# Fitting a nanobody to the helices and strands of a DUF5659 protein

A surface that mixes helices, loops and an exposed strand asks for several kinds of chemistry at once. Nonpolar patches need covering, while charged side chains and backbone groups need new partners to replace the water they lose. This site on a DUF5659 domain-containing protein from Desulfuromonadia posed that problem for a nanobody.

Target sequence: MKTFETESIDLAAFLTAAGNPPTVYLKPNASRALFEFTETEELREAIVSYERGAALPAKKLLTTRSALYREASRVVREGGGR

Starting nanobody: EVQLVESGGGLVQAGGSLRLFCAASGFNVSDYSMAWLRQAPGKRREWVALIYTSNVIVYAKSVKDRFTISRDNAKNTVSLQMNSLKPEDTAIYFCAKRYTERGGQRWSWGQGTQVTVSS

Folding the sequences together gives this model.
């Protein structure tokens, strides 16, 4: 199964709010989390939509971004911090 | 010890409704992102609905507006209300807890409950 990965929390939040939540992980020796998505046609369409400036309800986007930030912070803290 | 026990599955006709329940023990459902996943015969397990610790909710496109995930912190349960059921919703449904281990996030899930939607 192919995956799409990004370090961009803005893109990840858009994709999540559009119905494509990621798995968050940390590569060895990395200091930043990666957002991993299953690569589907729906995901590709969402990425194109983001690049073209698609609109989403602002509160949904901002609260989703905050949720992902919390998830990413936990992964970094538990994976990199010892 | 951490346990997730799903219930509420069964046979239902298309267009019908069913409510699944997930009883959690060994942890508080409010402290973790929780989800429902499903696995249809011959297919991979796929996510259905996710509720983050902040109560942000995300649905798979195929179930949006038909399914509702909710969390009852007092009873330490997660539920999935499924309306307007279709034969393609036939699957084993799993309640899952997202947890973090070294290197990334994982899911821990229960034994599942069978949902069968007949035409």
């Amino acid at each position: 199964m192919k995956t799409f990965e990004t370090e961009s929390i803005d893109l990840a939040a858009f994709l999540t709010a559009a119905g494509n939540p990621p798995t968050v992980y940390l590569k060895p020796n990395a200091s930043r989390a990666l957002f991993e998505f299953t690569e589907t046609e729906e995901l590709r369409e969402a990425i194109v939509s983001y690049e073209r400036g698609a609109a989403l309800p602002a509160k949904k986007l901002l609260t989703t971004r905050s949720a992902l930030y919390r998830e990413a912070s936990r992964v970094v803290r538990e994976g990199g911090g010892r | 010890e951490v346990q997730l026990v799903e219930s509420g599955g069964g046979l239902v006709q298309a267009g019908g409704s069913l409510r699944l329940f997930c009883a959690a023990s060994g942890f508080n459902v409010s402290d973790y992102s929780m989800a429902w996943l499903r696995q249809a015969p011959g297919k991979r397990r796929e996510w259905v609905a996710l509720i983050y610790t902040s109560n942000v909710i995300v649905y798979a496109k195929s179930v949006k507006d038909r399914f509702t995930i909710s969390r009852d912190n007092a009873k330490n349960t997660v539920s999935l209300q499924m309306n307007s059921l279709k034969p393609e919703d036939t699957a084993i449904y799993f309640c899952a807890k997202r947890y973090t281990e070294r290197g990334g996030q994982r899911w821990s899930w229960g034994q599942g409950t069978q949902v069968t939607v007949s035409s």

All structures and binding effects here were predictions, obtained by evaluating computer-built interfaces, and none was measured. Each candidate was made from the best design so far and compared with it. Numbering is sequential along each chain, not an antibody scheme, and CDR1 to CDR3 are the nanobody's binding loops.

## p.Thr100Lys/p.Gln105Leu

The CDR3 pair p.Thr100Lys/p.Gln105Leu was predicted to diminish binding greatly. Lys100 lay against target Glu78, which threonine had only grazed. Leu105 kept the backbone pairing with target Val24 but lost glutamine's side-chain hydrogen bonds to Val24 and Glu71. That loss may have outweighed new salt bridges elsewhere, although either mutation could have been responsible.

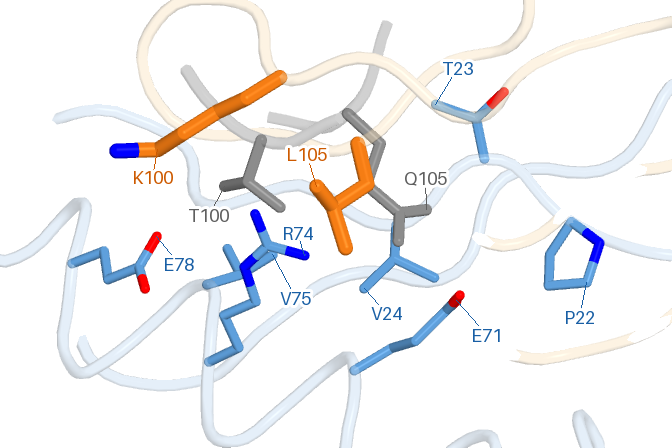
The p.Thr100Lys/p.Gln105Leu sites near target Val24, Glu71 and Glu78, with old side chains gray, new ones orange and target residues blue. Here and below, any dashes link polar atoms that lie close in one sampled model; the description keeps to bonds found in a majority of the models.

## p.Asp31Glu

With p.Asp31Glu in CDR1, predicted affinity increased. Aspartate had scarcely reached target Arg74, whereas Glu31 hydrogen-bonded to it through the backbone. Binder Lys64 also no longer sat near the like-charged target Lys60. The gain may therefore have reflected a small shift in seating, as no new charge pair appeared. This became the best design so far.

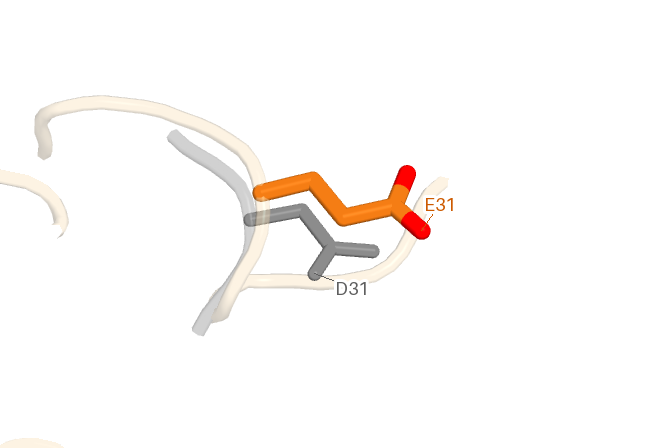
The p.Asp31Glu site, with no target residue near enough to draw.

## p.Tyr52Ser/p.Val56Tyr

The CDR2 candidate p.Tyr52Ser/p.Val56Tyr ranked far lower. Tyr52 had covered target Thr16, Ala67, Leu68 and Glu71, with Val56 alongside on target Thr63 and Ala67. The variant could not be placed reliably, which suggested that a ring at position 56 was no substitute for the original arrangement.

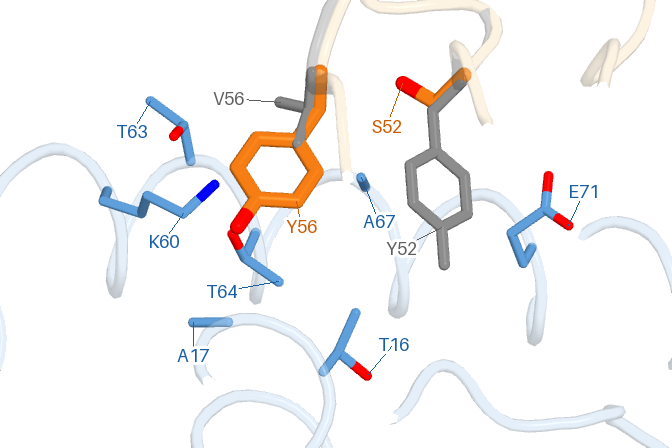
The p.Tyr52Ser/p.Val56Tyr variant laid onto the earlier pose, near target Thr16, Thr63 and Ala67.

## p.Thr53His

Also in CDR2, p.Thr53His was expected to hurt considerably. Histidine rested against target Arg70 and hydrogen-bonded to it, where threonine had hardly made contact. However, binder Glu31 and Tyr32 lost target Arg74, and binder Val58 lost target Pro21. Accommodating the larger side chain may have unsettled the wider interface.

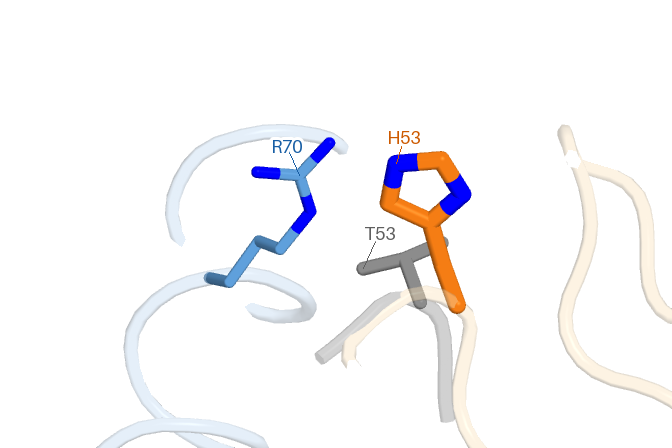
The p.Thr53His mutation beside target Arg70.

## p.Ile57Tyr/p.Thr100Met

For p.Ile57Tyr/p.Thr100Met, in CDR2 and CDR3, predicted affinity decreased sharply. Tyr57 gained a backbone hydrogen bond to target Lys60, and Met100 touched target Val75 and Glu78 as threonine had. Despite gains elsewhere, CDR1 again let go of target Arg74, a possible cost that could not be assigned to either mutation.

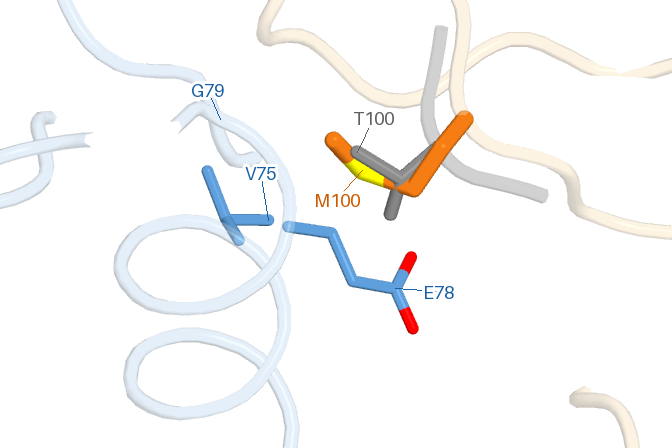
The p.Thr100Met mutation with target Val75, Glu78 and Gly79.

## p.Gln105Asn

Shortening a CDR3 side chain with p.Gln105Asn was predicted to be very harmful. Glutamine had linked the target's strand at Val24 to its helix at Glu71, and the variant yielded no trustworthy complex. Asparagine carries the same amide on a chain one carbon shorter, so reach probably mattered.

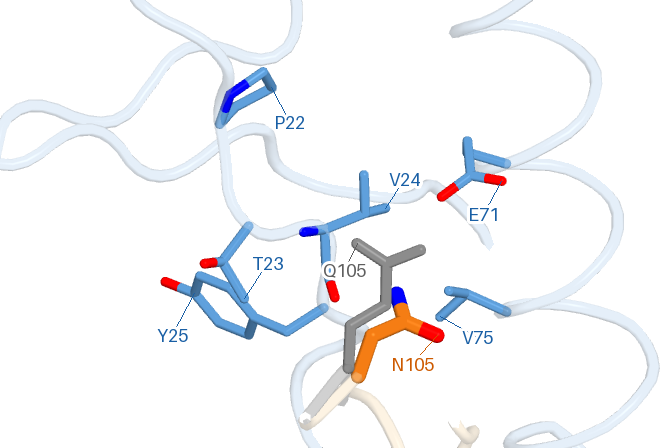
The p.Gln105Asn variant superimposed on the earlier pose, near target Val24, Glu71 and Val75.

## p.Tyr32Arg/p.Ser33Phe

In CDR1, p.Tyr32Arg/p.Ser33Phe ranked much lower. Tyr32 had leaned on target Arg74, and Ser33 had hydrogen-bonded to target Glu71. The new binding geometry was uncertain, but both changes were plausible liabilities: arginine would face a like charge, and phenylalanine would replace a small hydrogen-bond donor with a bulky ring.

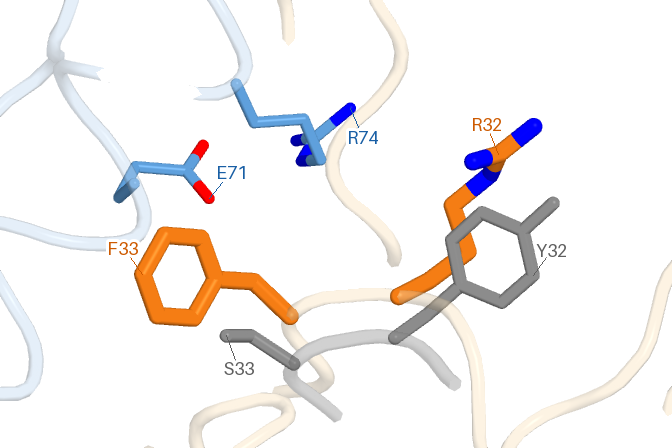
The p.Tyr32Arg/p.Ser33Phe pair with target Glu71 and Arg74.

## p.Arg98Ser/p.Gly104Arg

The CDR3 pair p.Arg98Ser/p.Gly104Arg was predicted to boost binding. Ser98 gave up arginine's hydrogen bond to the backbone of target Pro22. Where Gly104 had only skimmed the target's strand, Arg104 lay along Thr23 and Tyr25 and formed a salt bridge with Glu36. Its long stem and charged tip plausibly suited that surface, though neither mutation was tested alone. Both were carried forward.

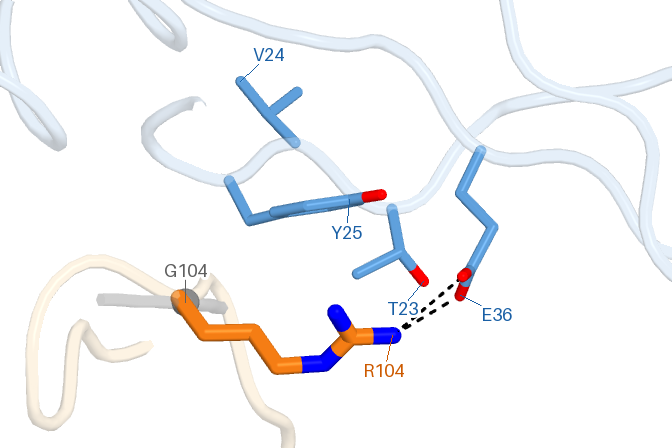
The p.Gly104Arg mutation with target Thr23, Tyr25 and Glu36.

## p.Glu101Arg

Reversing a CDR3 charge with p.Glu101Arg left predicted affinity about the same. Neither residue made a lasting contact with the target, which probably explained the indifference. Glu101 stayed.

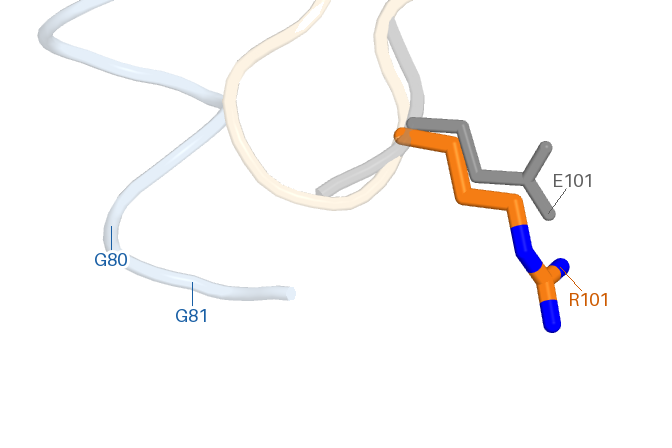
The p.Glu101Arg site near target Gly80 and Gly81.

## p.Tyr52Asn

The single CDR2 mutation p.Tyr52Asn was expected to hurt badly. Without the ring that had spread across target Thr16, Ala67, Leu68 and Glu71, no dependable binding mode emerged. Like the earlier serine, a small polar residue seemed unable to cover this helical patch, and here no second mutation clouded the comparison.

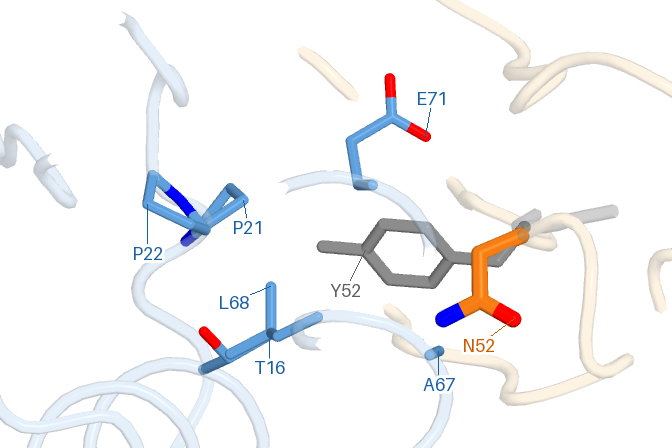
The p.Tyr52Asn mutation among target Thr16, Ala67, Leu68 and Glu71.

## p.Thr100Lys/p.Gly103Thr

With p.Thr100Lys/p.Gly103Thr in CDR3, predicted affinity decreased steeply. Thr103 kept the backbone bond to target Leu26 and added packing there. Lys100, however, met target Gly80, abandoning threonine's contact with Val75 and hydrogen bond to Glu78, while CDR1 lost target Arg74. Lysine may have fitted this helix poorly despite the nearby acid, but its effect was not isolated.

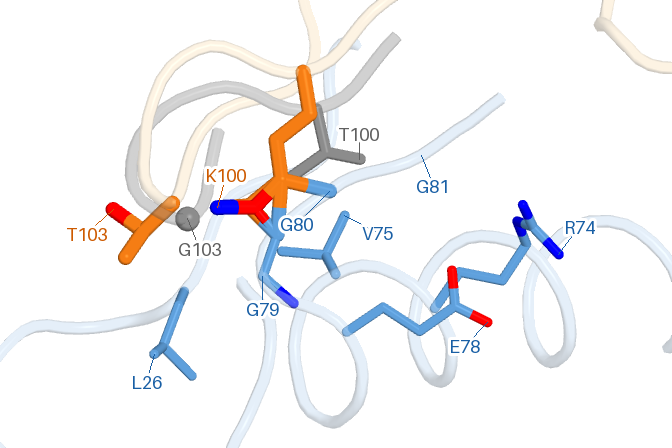
The p.Thr100Lys/p.Gly103Thr pair with target Leu26, Val75, Glu78 and Gly80.

## p.Val58Glu/p.Glu101Gln

The candidate p.Val58Glu/p.Glu101Gln ranked far lower. Val58 in CDR2 had nestled against target Thr16 and Gly19, and the variant had no convincing placement. Since binder position 101 lacked stable contacts and had tolerated arginine, the likelier cause was a charge introduced where valine had been packed.

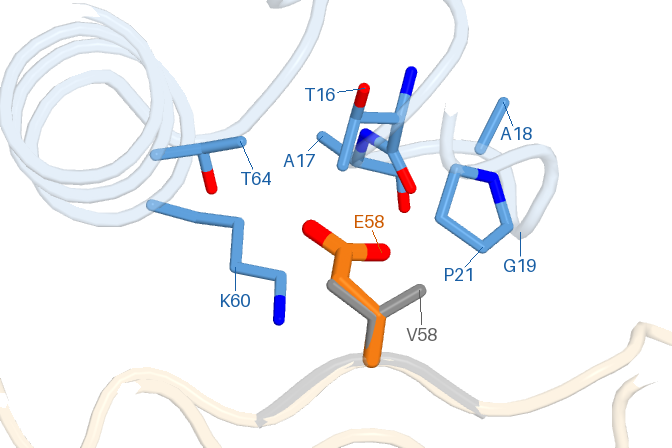
The p.Val58Glu mutation overlaid on the earlier pose, near target Thr16, Gly19 and Pro21.

## p.Leu50Lys/p.Ser54Phe

Changing CDR2 with p.Leu50Lys/p.Ser54Phe was predicted to be strongly harmful. Leu50 had touched target Pro21, and Ser54 had touched target Arg70. A charge against proline's nonpolar ring or crowding near the arginine could explain the result, but the new complex was too uncertain to tell.

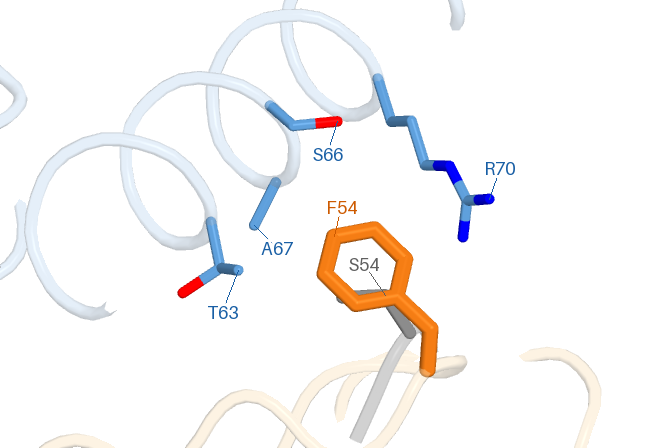
The p.Ser54Phe mutation laid onto the earlier pose, near target Ser66, Ala67 and Arg70.

## p.Arg102Leu

In CDR3, p.Arg102Leu was predicted to be harmless but no help. Arginine had no consistent target partner, and leucine merely brushed target Gly79, so little seemed at stake. Arg102 was retained.

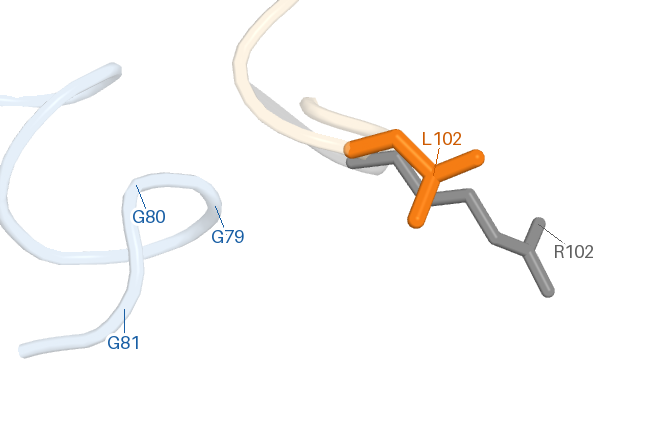
The p.Arg102Leu site near target Gly79, Gly80 and Gly81.

## p.Gly103Pro

The neighbouring mutation p.Gly103Pro ranked about level with the best design so far. The backbone hydrogen bond to target Leu26 survived, presumably through the binder's carbonyl, since proline has no amide hydrogen. Binder Arg104 lost contact with target Thr23, but the loop apparently tolerated stiffening. Glycine stayed.

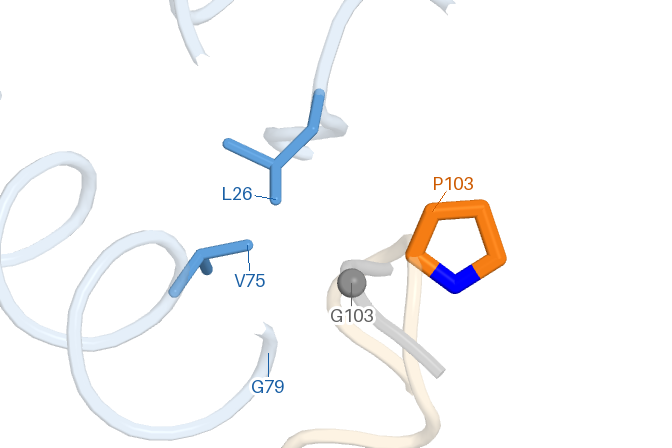
The p.Gly103Pro mutation with target Leu26, Val75 and Gly79.

## p.Ser33Thr/p.Ser98Arg

Spanning CDR1 and CDR3, p.Ser33Thr/p.Ser98Arg was expected to help. Thr33 preserved serine's hydrogen bond to target Glu71 while adding a methyl group. The restored Arg98 hydrogen-bonded to target Thr23, where serine had lacked a partner, and binder Gln105 regained contact with target Val75. Either mutation could have contributed, and both entered the best design so far.

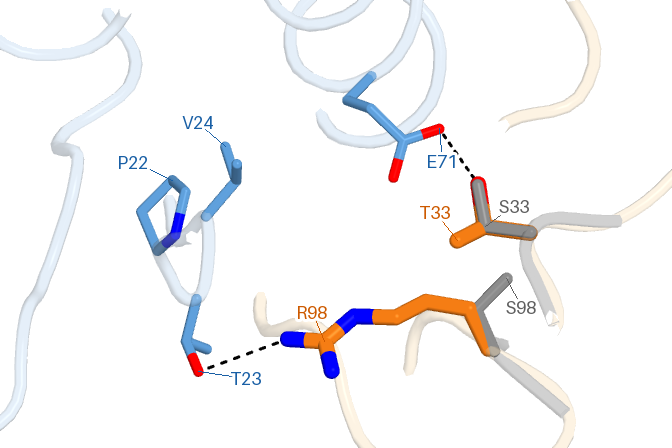
The p.Ser33Thr/p.Ser98Arg pair with target Pro22, Thr23 and Glu71.

## p.Gln105Leu

On its own, p.Gln105Leu was predicted to diminish binding. Leucine kept the backbone pairing with target Val24 and sat against Val24, Glu71 and Val75, but could not make glutamine's side-chain hydrogen bonds. Nearby contacts rearranged, with binder Arg98 trading target Thr23 for a salt bridge to Glu71. Filling the space apparently compensated only partly for the missing amide.

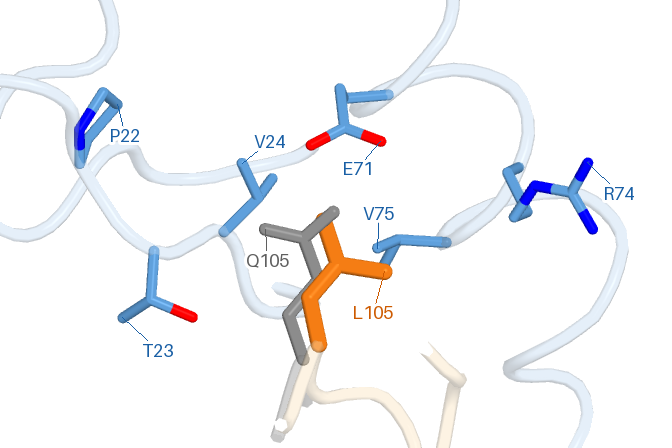
The p.Gln105Leu mutation among target Thr23, Val24, Glu71 and Val75.

## p.Ile57Leu/p.Gly103Ala

For p.Ile57Leu/p.Gly103Ala, predicted affinity was essentially unchanged. Leu57 in CDR2 gained a backbone hydrogen bond to target Lys60. Ala103 in CDR3 kept glycine's backbone bond and added packing against target Leu26 and Gly79. The contacts did not explain why these additions brought no benefit, and neither mutation was kept.

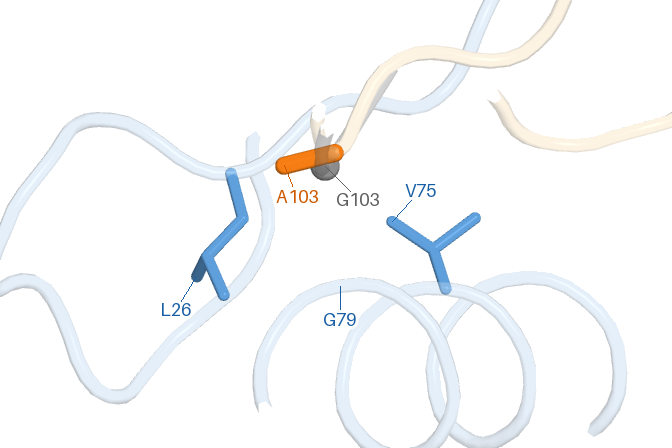
The p.Gly103Ala mutation with target Leu26, Val75 and Gly79.

## p.Glu31Ser/p.Thr100Ile

The CDR1 and CDR3 pair p.Glu31Ser/p.Thr100Ile was predicted to be neutral. Ser31 maintained the bond to target Arg74, as a backbone interaction would allow. Ile100 extended threonine's contact with target Val75 to Arg74 and Glu78, while binder Arg98 lost its bond to target Thr23. These changes may have cancelled out, and the pair was not adopted.

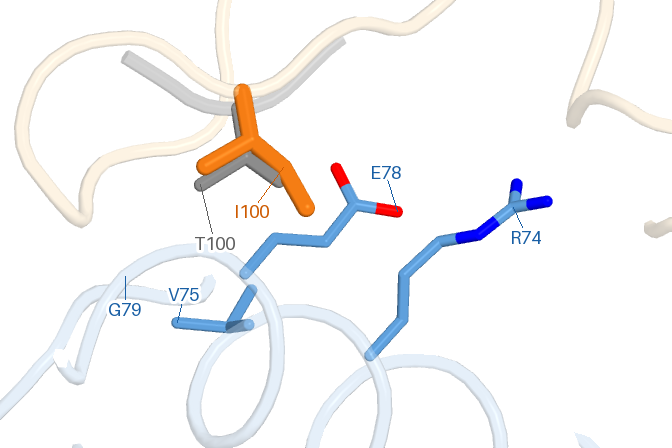
The p.Thr100Ile mutation with target Arg74, Val75 and Glu78.

## The best design: p.Asp31Glu/p.Ser33Thr/p.Gly104Arg

The overall best design ranked far higher than the start and had a confidently modelled interface. It carried p.Asp31Glu/p.Ser33Thr/p.Gly104Arg, with position 98 back at its original arginine.

Final nanobody: EVQLVESGGGLVQAGGSLRLFCAASGFNVSEYTMAWLRQAPGKRREWVALIYTSNVIVYAKSVKDRFTISRDNAKNTVSLQMNSLKPEDTAIYFCAKRYTERGRQRWSWGQGTQVTVSS

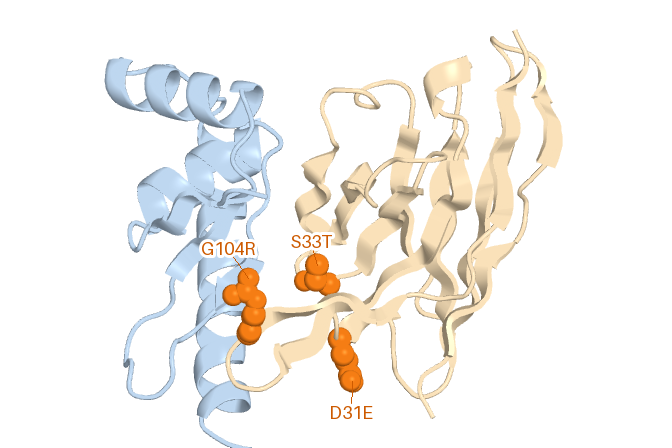
The whole final complex, with the target pale blue, the binder pale orange and side chains that differ from the start as orange spheres.

## What this target wants from a binder

Along the target's strand, the predictions favored a CDR3 that paired its backbone with Val24 and Leu26. Binder position 105 did best with glutamine, apparently because its amide could reach both strand and helix. The best design also placed Arg104 across target Thr23 and Tyr25 to meet Glu36, with Arg98 hydrogen-bonding to Thr23.

On the helices and adjoining loop, the predictions favored an aromatic Tyr52 among the binder's nonpolar Leu50, Val56 and Val58. Framework Trp47, which was never varied, helped cover target Gly19 and Pro21. In CDR1, the preferred arrangement offered a small hydroxyl side chain at position 33 to target Glu71, and held target Arg74 with Tyr32 and the backbone of residue 31, where glutamate outranked aspartate.

The predictions argued against shrinking binder Tyr52 or Gln105, removing the latter's amide, or putting histidine at position 53. Charges at 50 or 58 and long side chains at 100 also looked unfavorable, though that evidence came only from paired mutations. Binder positions 101 to 103 tolerated several substitutions without benefit. Above all, a new local contact was no guarantee of higher predicted affinity, especially when CDR1 lost its hold on target Arg74.